# Shaping a nanobody against an ArsR family regulator

The target is an ArsR family transcriptional regulator from Nitrososphaerota, possibly just one domain of it. Its site spans helices and loops, mixing hydrophobic side chains with polar and charged ones.

Target sequence: MNEDFDKRQMMDVLVDPNVSVILSELEDGEKDSIYLTKKLQISEDEIKSRLSYVTEHGFVIVRQDGKSTSFSVDRDKLNKIMESDENFASVVDGLTELDQFLN

Starting nanobody: QVQLQESGGGLVQAGGSLRLSCAASERDDSILYRGWYRQAPGKEREFVATISRFGATKYADSVKGRFTISRDNAKNTVYLQMNSLKPEDTAVYYCAAAGYGGGVTFSYWGQGTQVTVSS

Folding the sequences together gives this model.
């Protein structure tokens, strides 16, 4: 388990536009590099480079099957880090306390 | 800036169903949660349901088993399927989005849609 990281740094990486555009393609399941390179107009090496931090920490999984490369996310791990950020979790859970927009 | 628009509210008899929709004006990958909140007359706004960017859902205890949150990423739309409706579900329902960027959290709110459940 690759939990040896700064949670704030990971949250910043997850929303970095260069990383996030790839993660958005993985939201609904595993994608191969042919799909991603065509969709995003970047090389497989660039995809790997952009995803290096999240792959190192186990949030992205790279699978090699012969010459075929595919990418997926560990959804449970991603959801846990988003839920465990105390400032962010407080905002999501406490949104009902914002009366000034509704009253 | 992202704008949220609710639809699907209305009047329904107890035991009935409604589906609410919340369309976002554009994709914003810094949004990490979408959700539904409600406010009944004379009450504080309360949490109903959320769905994360990666598909995790959370529900208020009062709606578990009756309400289902879902999403359609291609349409930037989140849904709330409300079944077995009760008069106590009567409220203005707001969709919301919450995100993170530049070290700070932020949220967006829709205008609200009225749901009225008659006995």
């Amino acid at each position: 388990m690759n939990e040896d990281f700064d949670k704030r740094q990971m949250m910043d990486v997850l929303v970095d536009p260069n990383v996030s555009v790839i993660l958005s393609e993985l939201e609904d399941g595993e994608k191969d590099s042919i799909y991603l390179t065509k969709k995003l107009q970047i090389s497989e090496d660039e995809i790997k480079s952009r995803l290096s931090y999240v792959t190192e920490h186990g949030f992205v999984i790279v699978r090699q099957d012969g010459k075929s490369t595919s990418f997926s996310v560990d959804r449970d791990k991603l959801n846990k880090i988003m839920e465990s950020d105390e400032n962010f979790a407080s905002v999501v859970d406490g949104l009902t306390e914002l009366d000034q927009f509704l009253n | 800036q992202v704008q949220l628009q609710e639809s699907g509210g209305g009047l329904v008899q107890a035991g009935g169903s409604l589906r609410l929709s919340c369309a976002a004006s554009e994709r914003d990958d810094s949004i990490l949660y979408r959700g539904w909140y409600r406010q009944a007359p004379g009450k504080e706004r309360e949490f109903v349901a959320t769905i994360s960017r990666f598909g995790a859902t959370k529900y208020a205890d009062s709606v578990k088993g009756r309400f289902t949150i879902s999403r359609d990423n291609a349409k930037n739309t989140v849904y709330l399927q409300m079944n077995s409706l009760k008069p106590e579900d009567t409220a203005v329902y707001y969709c919301a989005a919450a995100g993170y960027g530049g070290g700070v959290t932020f949220s967006y709110w829709g205008q609200g849609t009225q749901v009225t459940v008659s006995s």

All structures and outcomes here are computed, with each edit's effect inferred from a predicted interface rather than measured. Numbering runs sequentially along each chain, not by an antibody scheme. Each trial edits the best binder so far, called the reference, and is compared with it.

## The CDR2 loop

Trial 1. Does binding drop when binder arginine 53 changes to asparagine?

Result: Yes, predicted binding drops. Arg53 hydrogen-bonds to target Ser20 and Ser24 and forms a salt bridge with target Glu27. Short, neutral asparagine probably cannot do both jobs, though the variant's placement is too uncertain to tell.

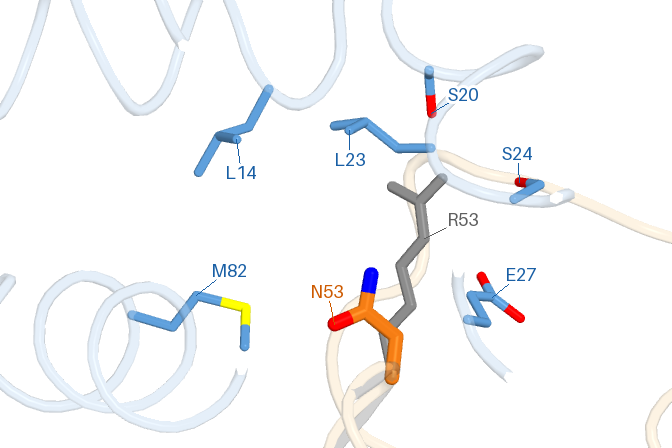
Arginine 53 (gray) to asparagine (orange), overlaid on the reference pose, with target Ser20, Ser24 and Glu27 in blue. Here and below, any dashes link polar atoms that lie close in one sampled model; the discussion ignores those that don't recur across predictions.

Trial 2. How would you characterise the effect of phenylalanine 54 to glutamine?

Result: Very unfavourable, as modelled binding suffers badly. Binder Phe54 rests against target Glu27, Leu78 and Met82. No reliable pose emerges for the variant, but a polar amide seems ill suited to this largely greasy surface.

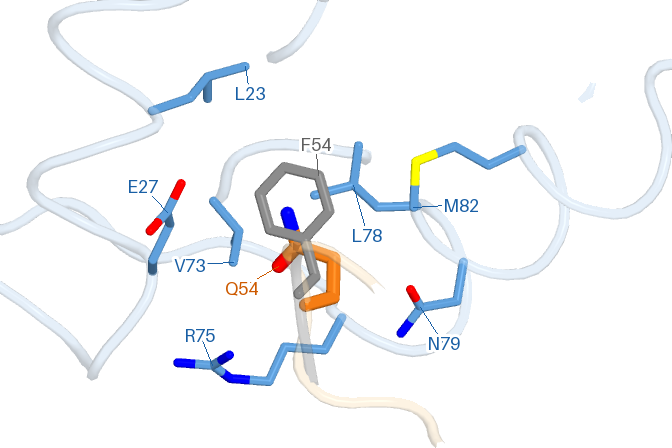
Phenylalanine 54 to glutamine, overlaid on the reference pose, near target Leu78 and Met82.

Trial 3. Does phenylalanine 54 to leucine make a weaker binder?

Result: Yes, far weaker in the prediction, again without a dependable pose. Leucine is hydrophobic too, which suggests that the ring's size or flat shape matters.

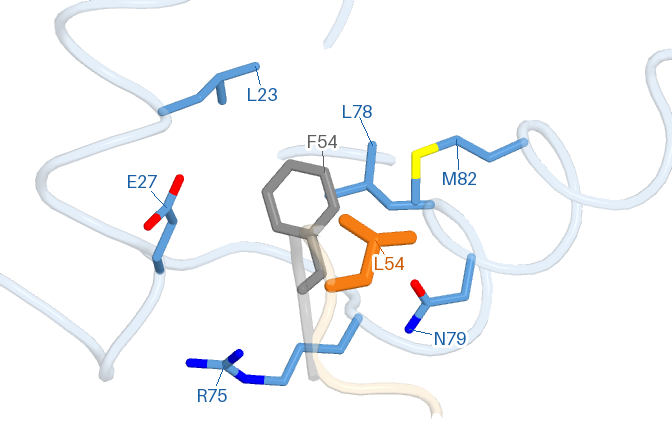
Phenylalanine 54 to leucine, overlaid on the reference pose, near target Leu23, Leu78 and Met82.

## CDR1 and its neighbouring loops

Trial 4. Does binding drop with arginine 27 to glutamate, aspartate 29 to proline, tyrosine 33 to arginine and glycine 101 to lysine?

Result: Yes, it is predicted to drop. Binder position 27 loses its hydrogen bond to target Ser24 and its salt bridge to target Glu27. Arg33 keeps target Phe88 and Val92 but loses Met82. Pro29 meets target Ser20, while binder Lys101 finds no lasting partner. No single edit can be blamed.

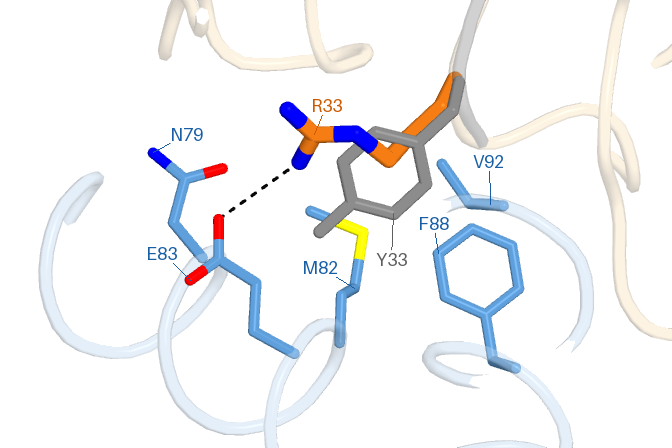
Tyrosine 33 to arginine, with target Met82, Phe88 and Val92.

Trial 5. What is the effect of tyrosine 33 to phenylalanine, arginine 53 to asparagine, alanine 56 to leucine and glycine 103 to tyrosine?

Result: Strongly unfavourable for computed binding, and the binder cannot be placed reliably. Its Asn53 already hurts alone, and the larger loss suggests that the other edits add harm.

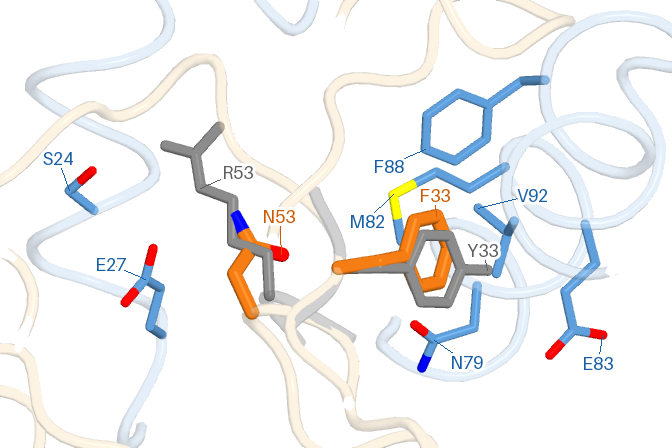
Arginine 53 to asparagine and tyrosine 33 to phenylalanine, overlaid on the reference pose, near target Glu27 and Phe88.

Trial 6. Does aspartate 29 to histidine make a weaker binder?

Result: No, a stronger one is predicted. Asp29 hydrogen-bonds to target Ser24 but holds a negative charge near target Glu27. His29 keeps that bond, lies against target Ser20 and Val21, and adds a backbone hydrogen bond to Ser20. Less repulsion and better packing may both help. This variant becomes the reference.

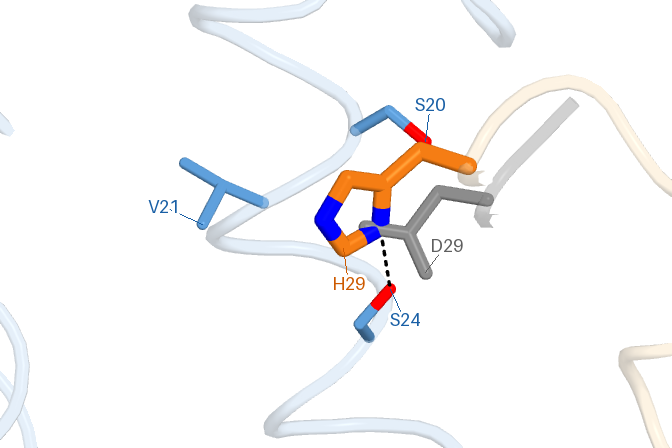
Aspartate 29 to histidine, with target Ser20, Val21 and Ser24.

Trial 7. Does binding fall with histidine 29 to alanine, tyrosine 33 to phenylalanine, glycine 99 to histidine and tyrosine 100 to phenylalanine?

Result: Yes, modelled binding falls. Ala29 gives up target Val21 and Ser24, and Phe100, lacking a hydroxyl, loses the hydrogen bond to target Asp12. Phe33 trades target Val92 for Val91, and binder His99 makes no stable contact. The cost may be shared.

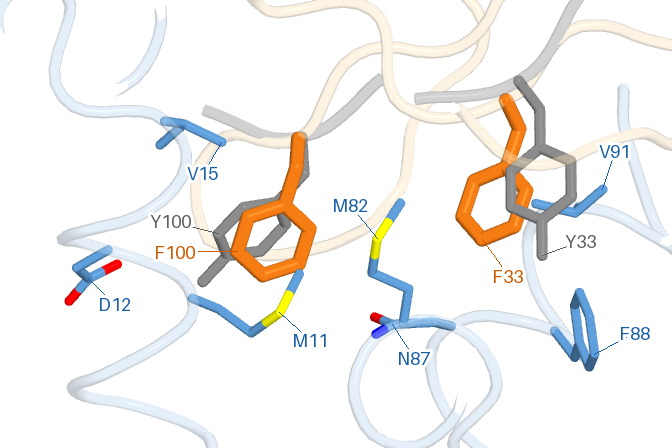
Tyrosines 100 and 33 to phenylalanine, with target Asp12, Val15, Met82 and Phe88.

Trial 8. How does alanine 56 to serine, in CDR2, affect binding?

Result: Unfavourably, as predicted binding suffers. Ser56 stays against target Asn79 and adds a hydrogen bond to target Glu83. However, binder Arg71 loses its salt bridge to target Asp28, and binder Tyr100 its bond to target Asp12. Losses elsewhere may outweigh a local gain.

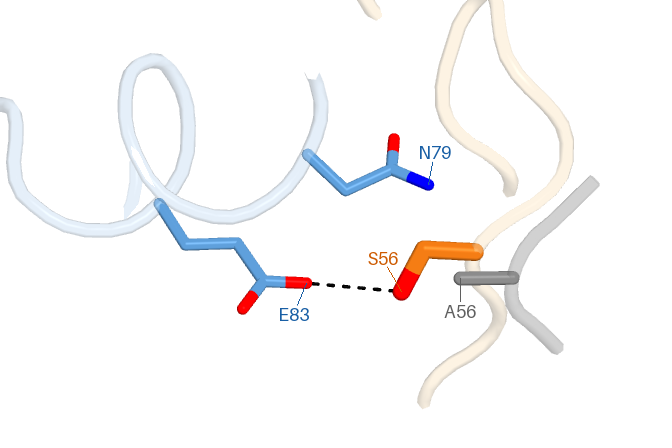
Alanine 56 to serine, with target Asn79 and Glu83.

Trial 9. Do tyrosine 33 to tryptophan, arginine 53 to methionine, glycine 99 to tyrosine and threonine 105 to leucine weaken the binder?

Result: Yes, it is predicted to be much weaker, with no trustworthy pose. Methionine cannot reproduce Arg53's salt bridge, and the other edits all add bulk near target Phe88. Either could contribute.

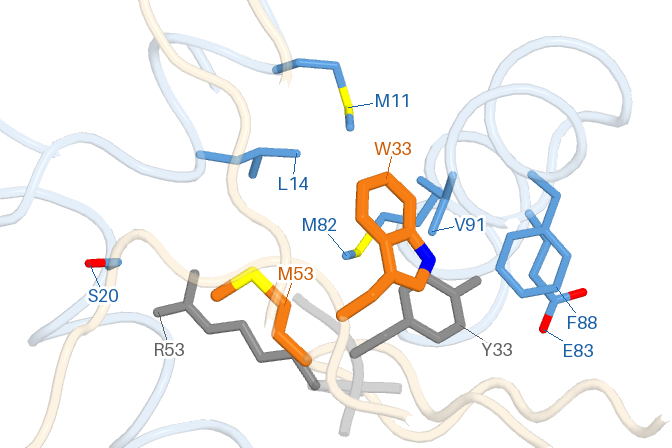
Arginine 53 to methionine and tyrosine 33 to tryptophan, with target Ser20, Met82 and Phe88.

Trial 10. Does binding drop with glycine 101 to tyrosine, in CDR3?

Result: No, computed binding holds about steady. Gly101 only grazes target Val15, whereas Tyr101 leans on target Pro17, and other contacts come and go. The ring brings no net benefit and is not carried forward.

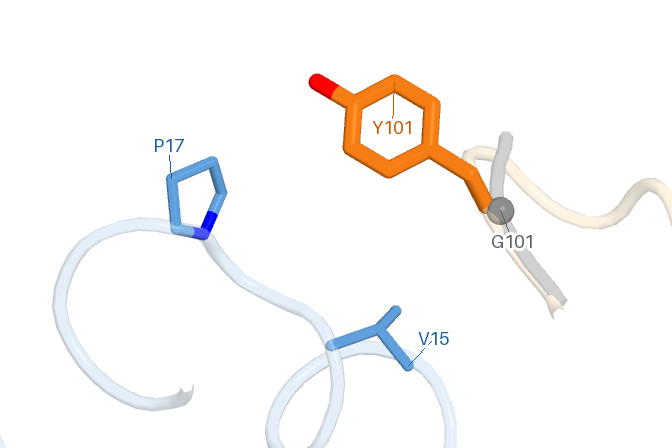
Glycine 101 to tyrosine, with target Val15 and Pro17.

Trial 11. How would you characterise tyrosine 33 to leucine?

Result: Very unfavourable, with a large predicted loss of binding. Tyr33 spans target Met82, Phe88 and Val92. Leu33 reaches only Phe88, and the binder shifts. A broad ring seems to cover this hydrophobic patch better than a shorter, branched chain.

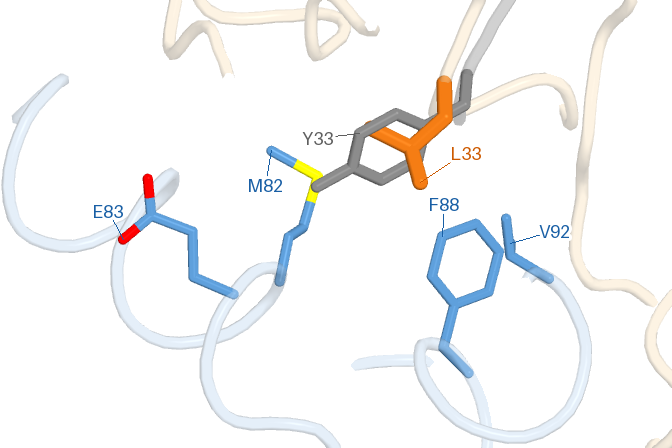
Tyrosine 33 to leucine, with target Met82, Phe88 and Val92.

Trial 12. Is the binder weaker with histidine 29 to serine, serine 30 to leucine, arginine 53 to histidine and alanine 98 to tyrosine?

Result: Yes, far weaker as modelled, and its position is uncertain. Replacing binder Arg53 is a plausible cause, since histidine is shorter and mostly uncharged, but that edit is not isolated here.

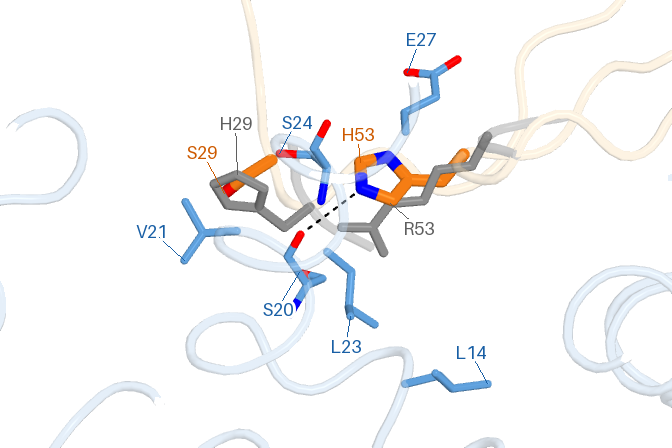
Arginine 53 to histidine and histidine 29 to serine, with target Ser20, Ser24 and Glu27.

Trial 13. Does binding drop with arginine 27 to tyrosine?

Result: No, it is predicted to stay about level. Tyr27 keeps the hydrogen bond to target Ser24 but loses the salt bridge to target Glu27, while binder His29 rearranges its contacts. That bridge appears dispensable here. The reference keeps Arg27.

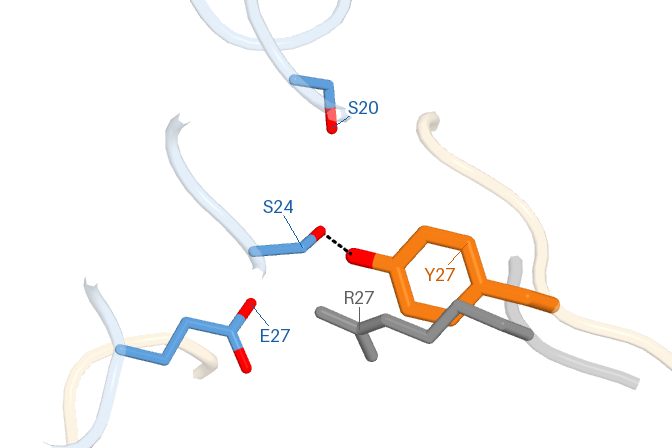
Arginine 27 to tyrosine, with target Ser20, Ser24 and Glu27.

## Around CDR3

Trial 14. What is the effect of histidine 29 to serine, leucine 32 to phenylalanine, alanine 56 to serine and alanine 98 to phenylalanine?

Result: Favourable, as predicted binding improves. The pose shifts, and where Ala98 touches target Phe88, Phe98 reaches target Val91, Leu98 and Phe101. Phe32 retains target Val15, Met82 and Phe88. Ser29 keeps target Ser20 and Val21 but not Ser24, and Ser56 stays on target Asn79.

Wider hydrophobic packing is a plausible reason, but no edit can take sole credit, and binder Ser56 is unfavourable alone in trial 8. All four edits enter the reference.

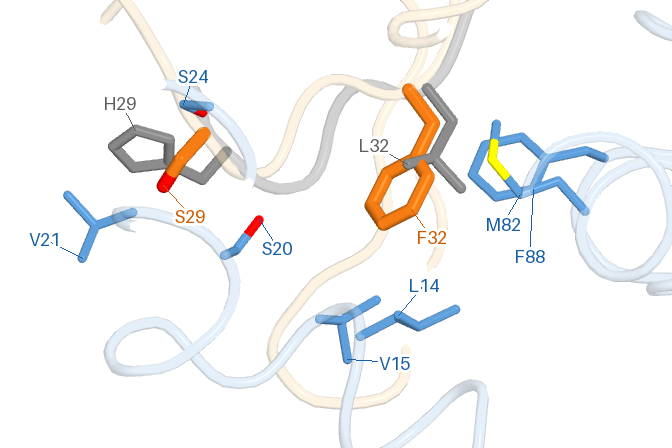
Leucine 32 to phenylalanine and histidine 29 to serine, with target Val15, Ser20, Met82 and Phe88.

Trial 15. Do serine 56 to asparagine, glycine 99 to asparagine, tyrosine 100 to isoleucine and phenylalanine 106 to leucine make a weaker binder?

Result: Yes, a far weaker one is expected. Tyr100 covers target Val15, Asn87 and Phe88, but Ile100 keeps only Asn87. Position 106 moves from target Leu102 to Phe101, Asn56 hydrogen-bonds to target Glu83, and binder Asn99 has no steady partner. Removing the rings may account for part of the loss.

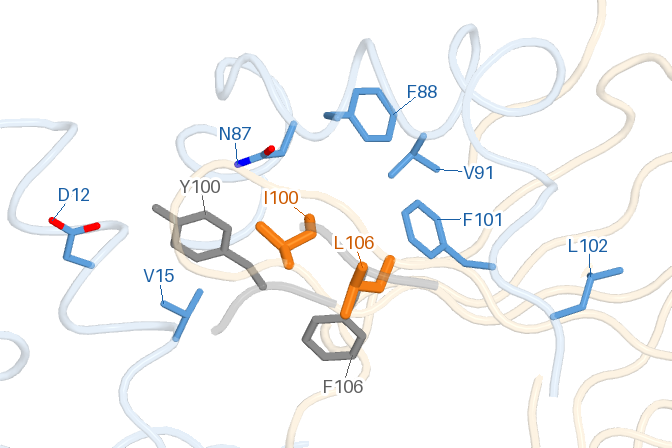
Tyrosine 100 to isoleucine and phenylalanine 106 to leucine, with target Asn87, Phe88, Phe101 and Leu102.

Trial 16. Does binding drop with glycine 102 to tyrosine?

Result: No, modelled binding holds roughly steady. Gly102 makes no lasting contact and Tyr102 merely brushes target Pro17, so the position seems peripheral. The edit is not kept.

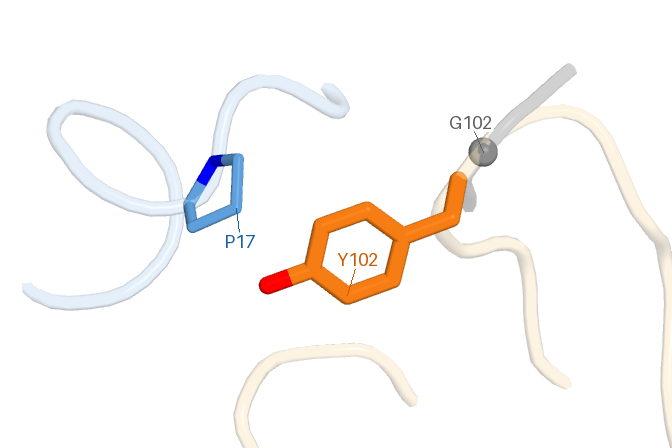
Glycine 102 to tyrosine, with target Pro17.

Trial 17. How does serine 107 to aspartate affect binding?

Result: Unfavourably, as computed binding suffers. Ser107 pairs backbone to backbone with target Leu102 and hydrogen-bonds to target Asn103. Asp107 does neither, and binder framework residues Tyr37 and Trp109 lose contact with target Leu98.

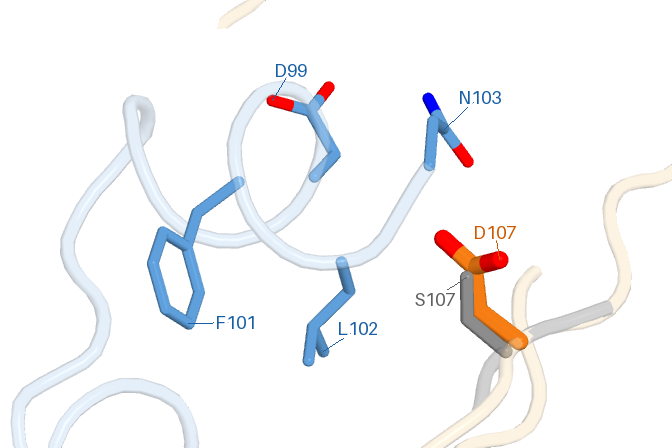
Serine 107 to aspartate, with target Asp99, Leu102 and Asn103.

Trial 18. Does serine 107 to phenylalanine weaken the binder?

Result: No, predicted binding is essentially unchanged, and the reference keeps serine. Binder Phe107 loses the same hydrogen bonds as aspartate, so their loss alone cannot explain trial 17. Aspartate's charge may instead be unwelcome near the target's acidic tail.

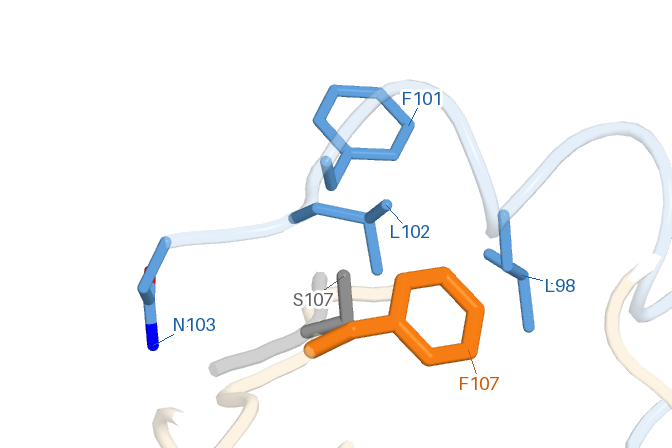
Serine 107 to phenylalanine, with target Leu98, Leu102 and Asn103.

Trial 19. Does binding drop with serine 29 to phenylalanine, phenylalanine 32 to leucine, phenylalanine 98 to leucine and valine 104 to arginine?

Result: Yes, predicted binding drops steeply. Binder Leu98 keeps target Val91 but misses target Leu98 and Phe101, and Arg104 loses valine's contact with target Leu102. Binder Leu32 keeps the same partners, while Phe29 adds target Ser24. A looser hold on the target's tail is a likely explanation, though the edits are not separated.

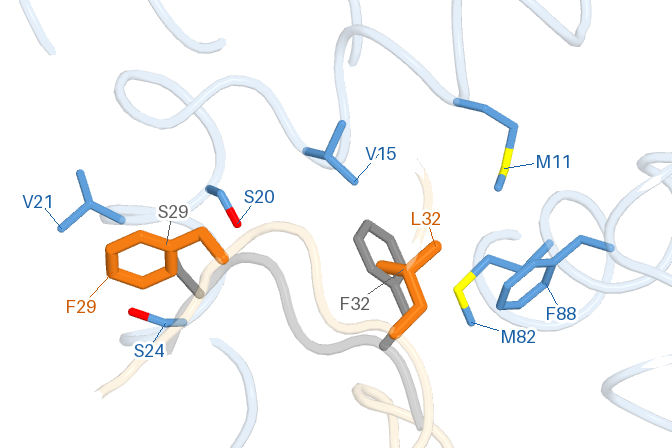
Phenylalanine 32 to leucine and serine 29 to phenylalanine, with target Val15, Ser20, Ser24 and Phe88.

## The whole interface

The best design comes from trial 14 and is predicted to bind far better than the start. Its net edits are aspartate 29 to serine, leucine 32 to phenylalanine, alanine 56 to serine and alanine 98 to phenylalanine.

Final nanobody: QVQLQESGGGLVQAGGSLRLSCAASERDSSIFYRGWYRQAPGKEREFVATISRFGSTKYADSVKGRFTISRDNAKNTVYLQMNSLKPEDTAVYYCAAFGYGGGVTFSYWGQGTQVTVSS

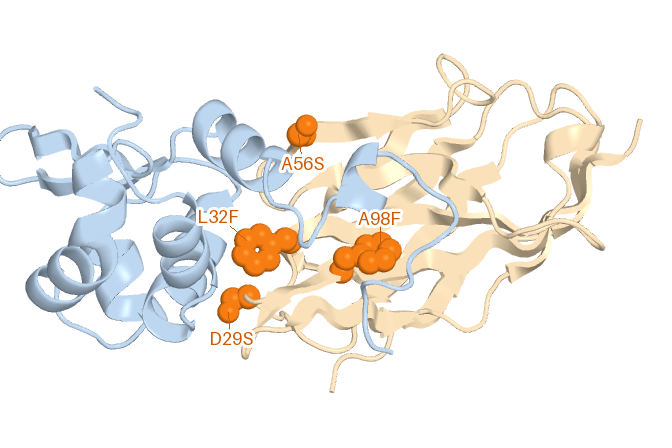
The final complex, with the target pale blue, the binder pale orange and side chains that differ from the start as orange spheres.

The predictions favour three binder anchors: a long, positive Arg53 facing target Ser20 and Glu27, an aromatic Phe54 against target Leu78 and Met82, and a broad Tyr33 across target Met82, Phe88 and Val92. At binder position 29, near target Glu27, they prefer histidine to aspartate, with serine serving in the best combination.

Grouped edits also suggest keeping aromatic rings at binder positions 32, 98 and 100, with hydrophobic Val104 and Phe106 against target Leu102. Binder positions 27, 101 and 102 accept tyrosine, and 107 accepts phenylalanine, without predicted gain. The predictions disfavour replacing the binder's Arg53, removing its rings at 33 or 54, and placing aspartate at 29 or 107.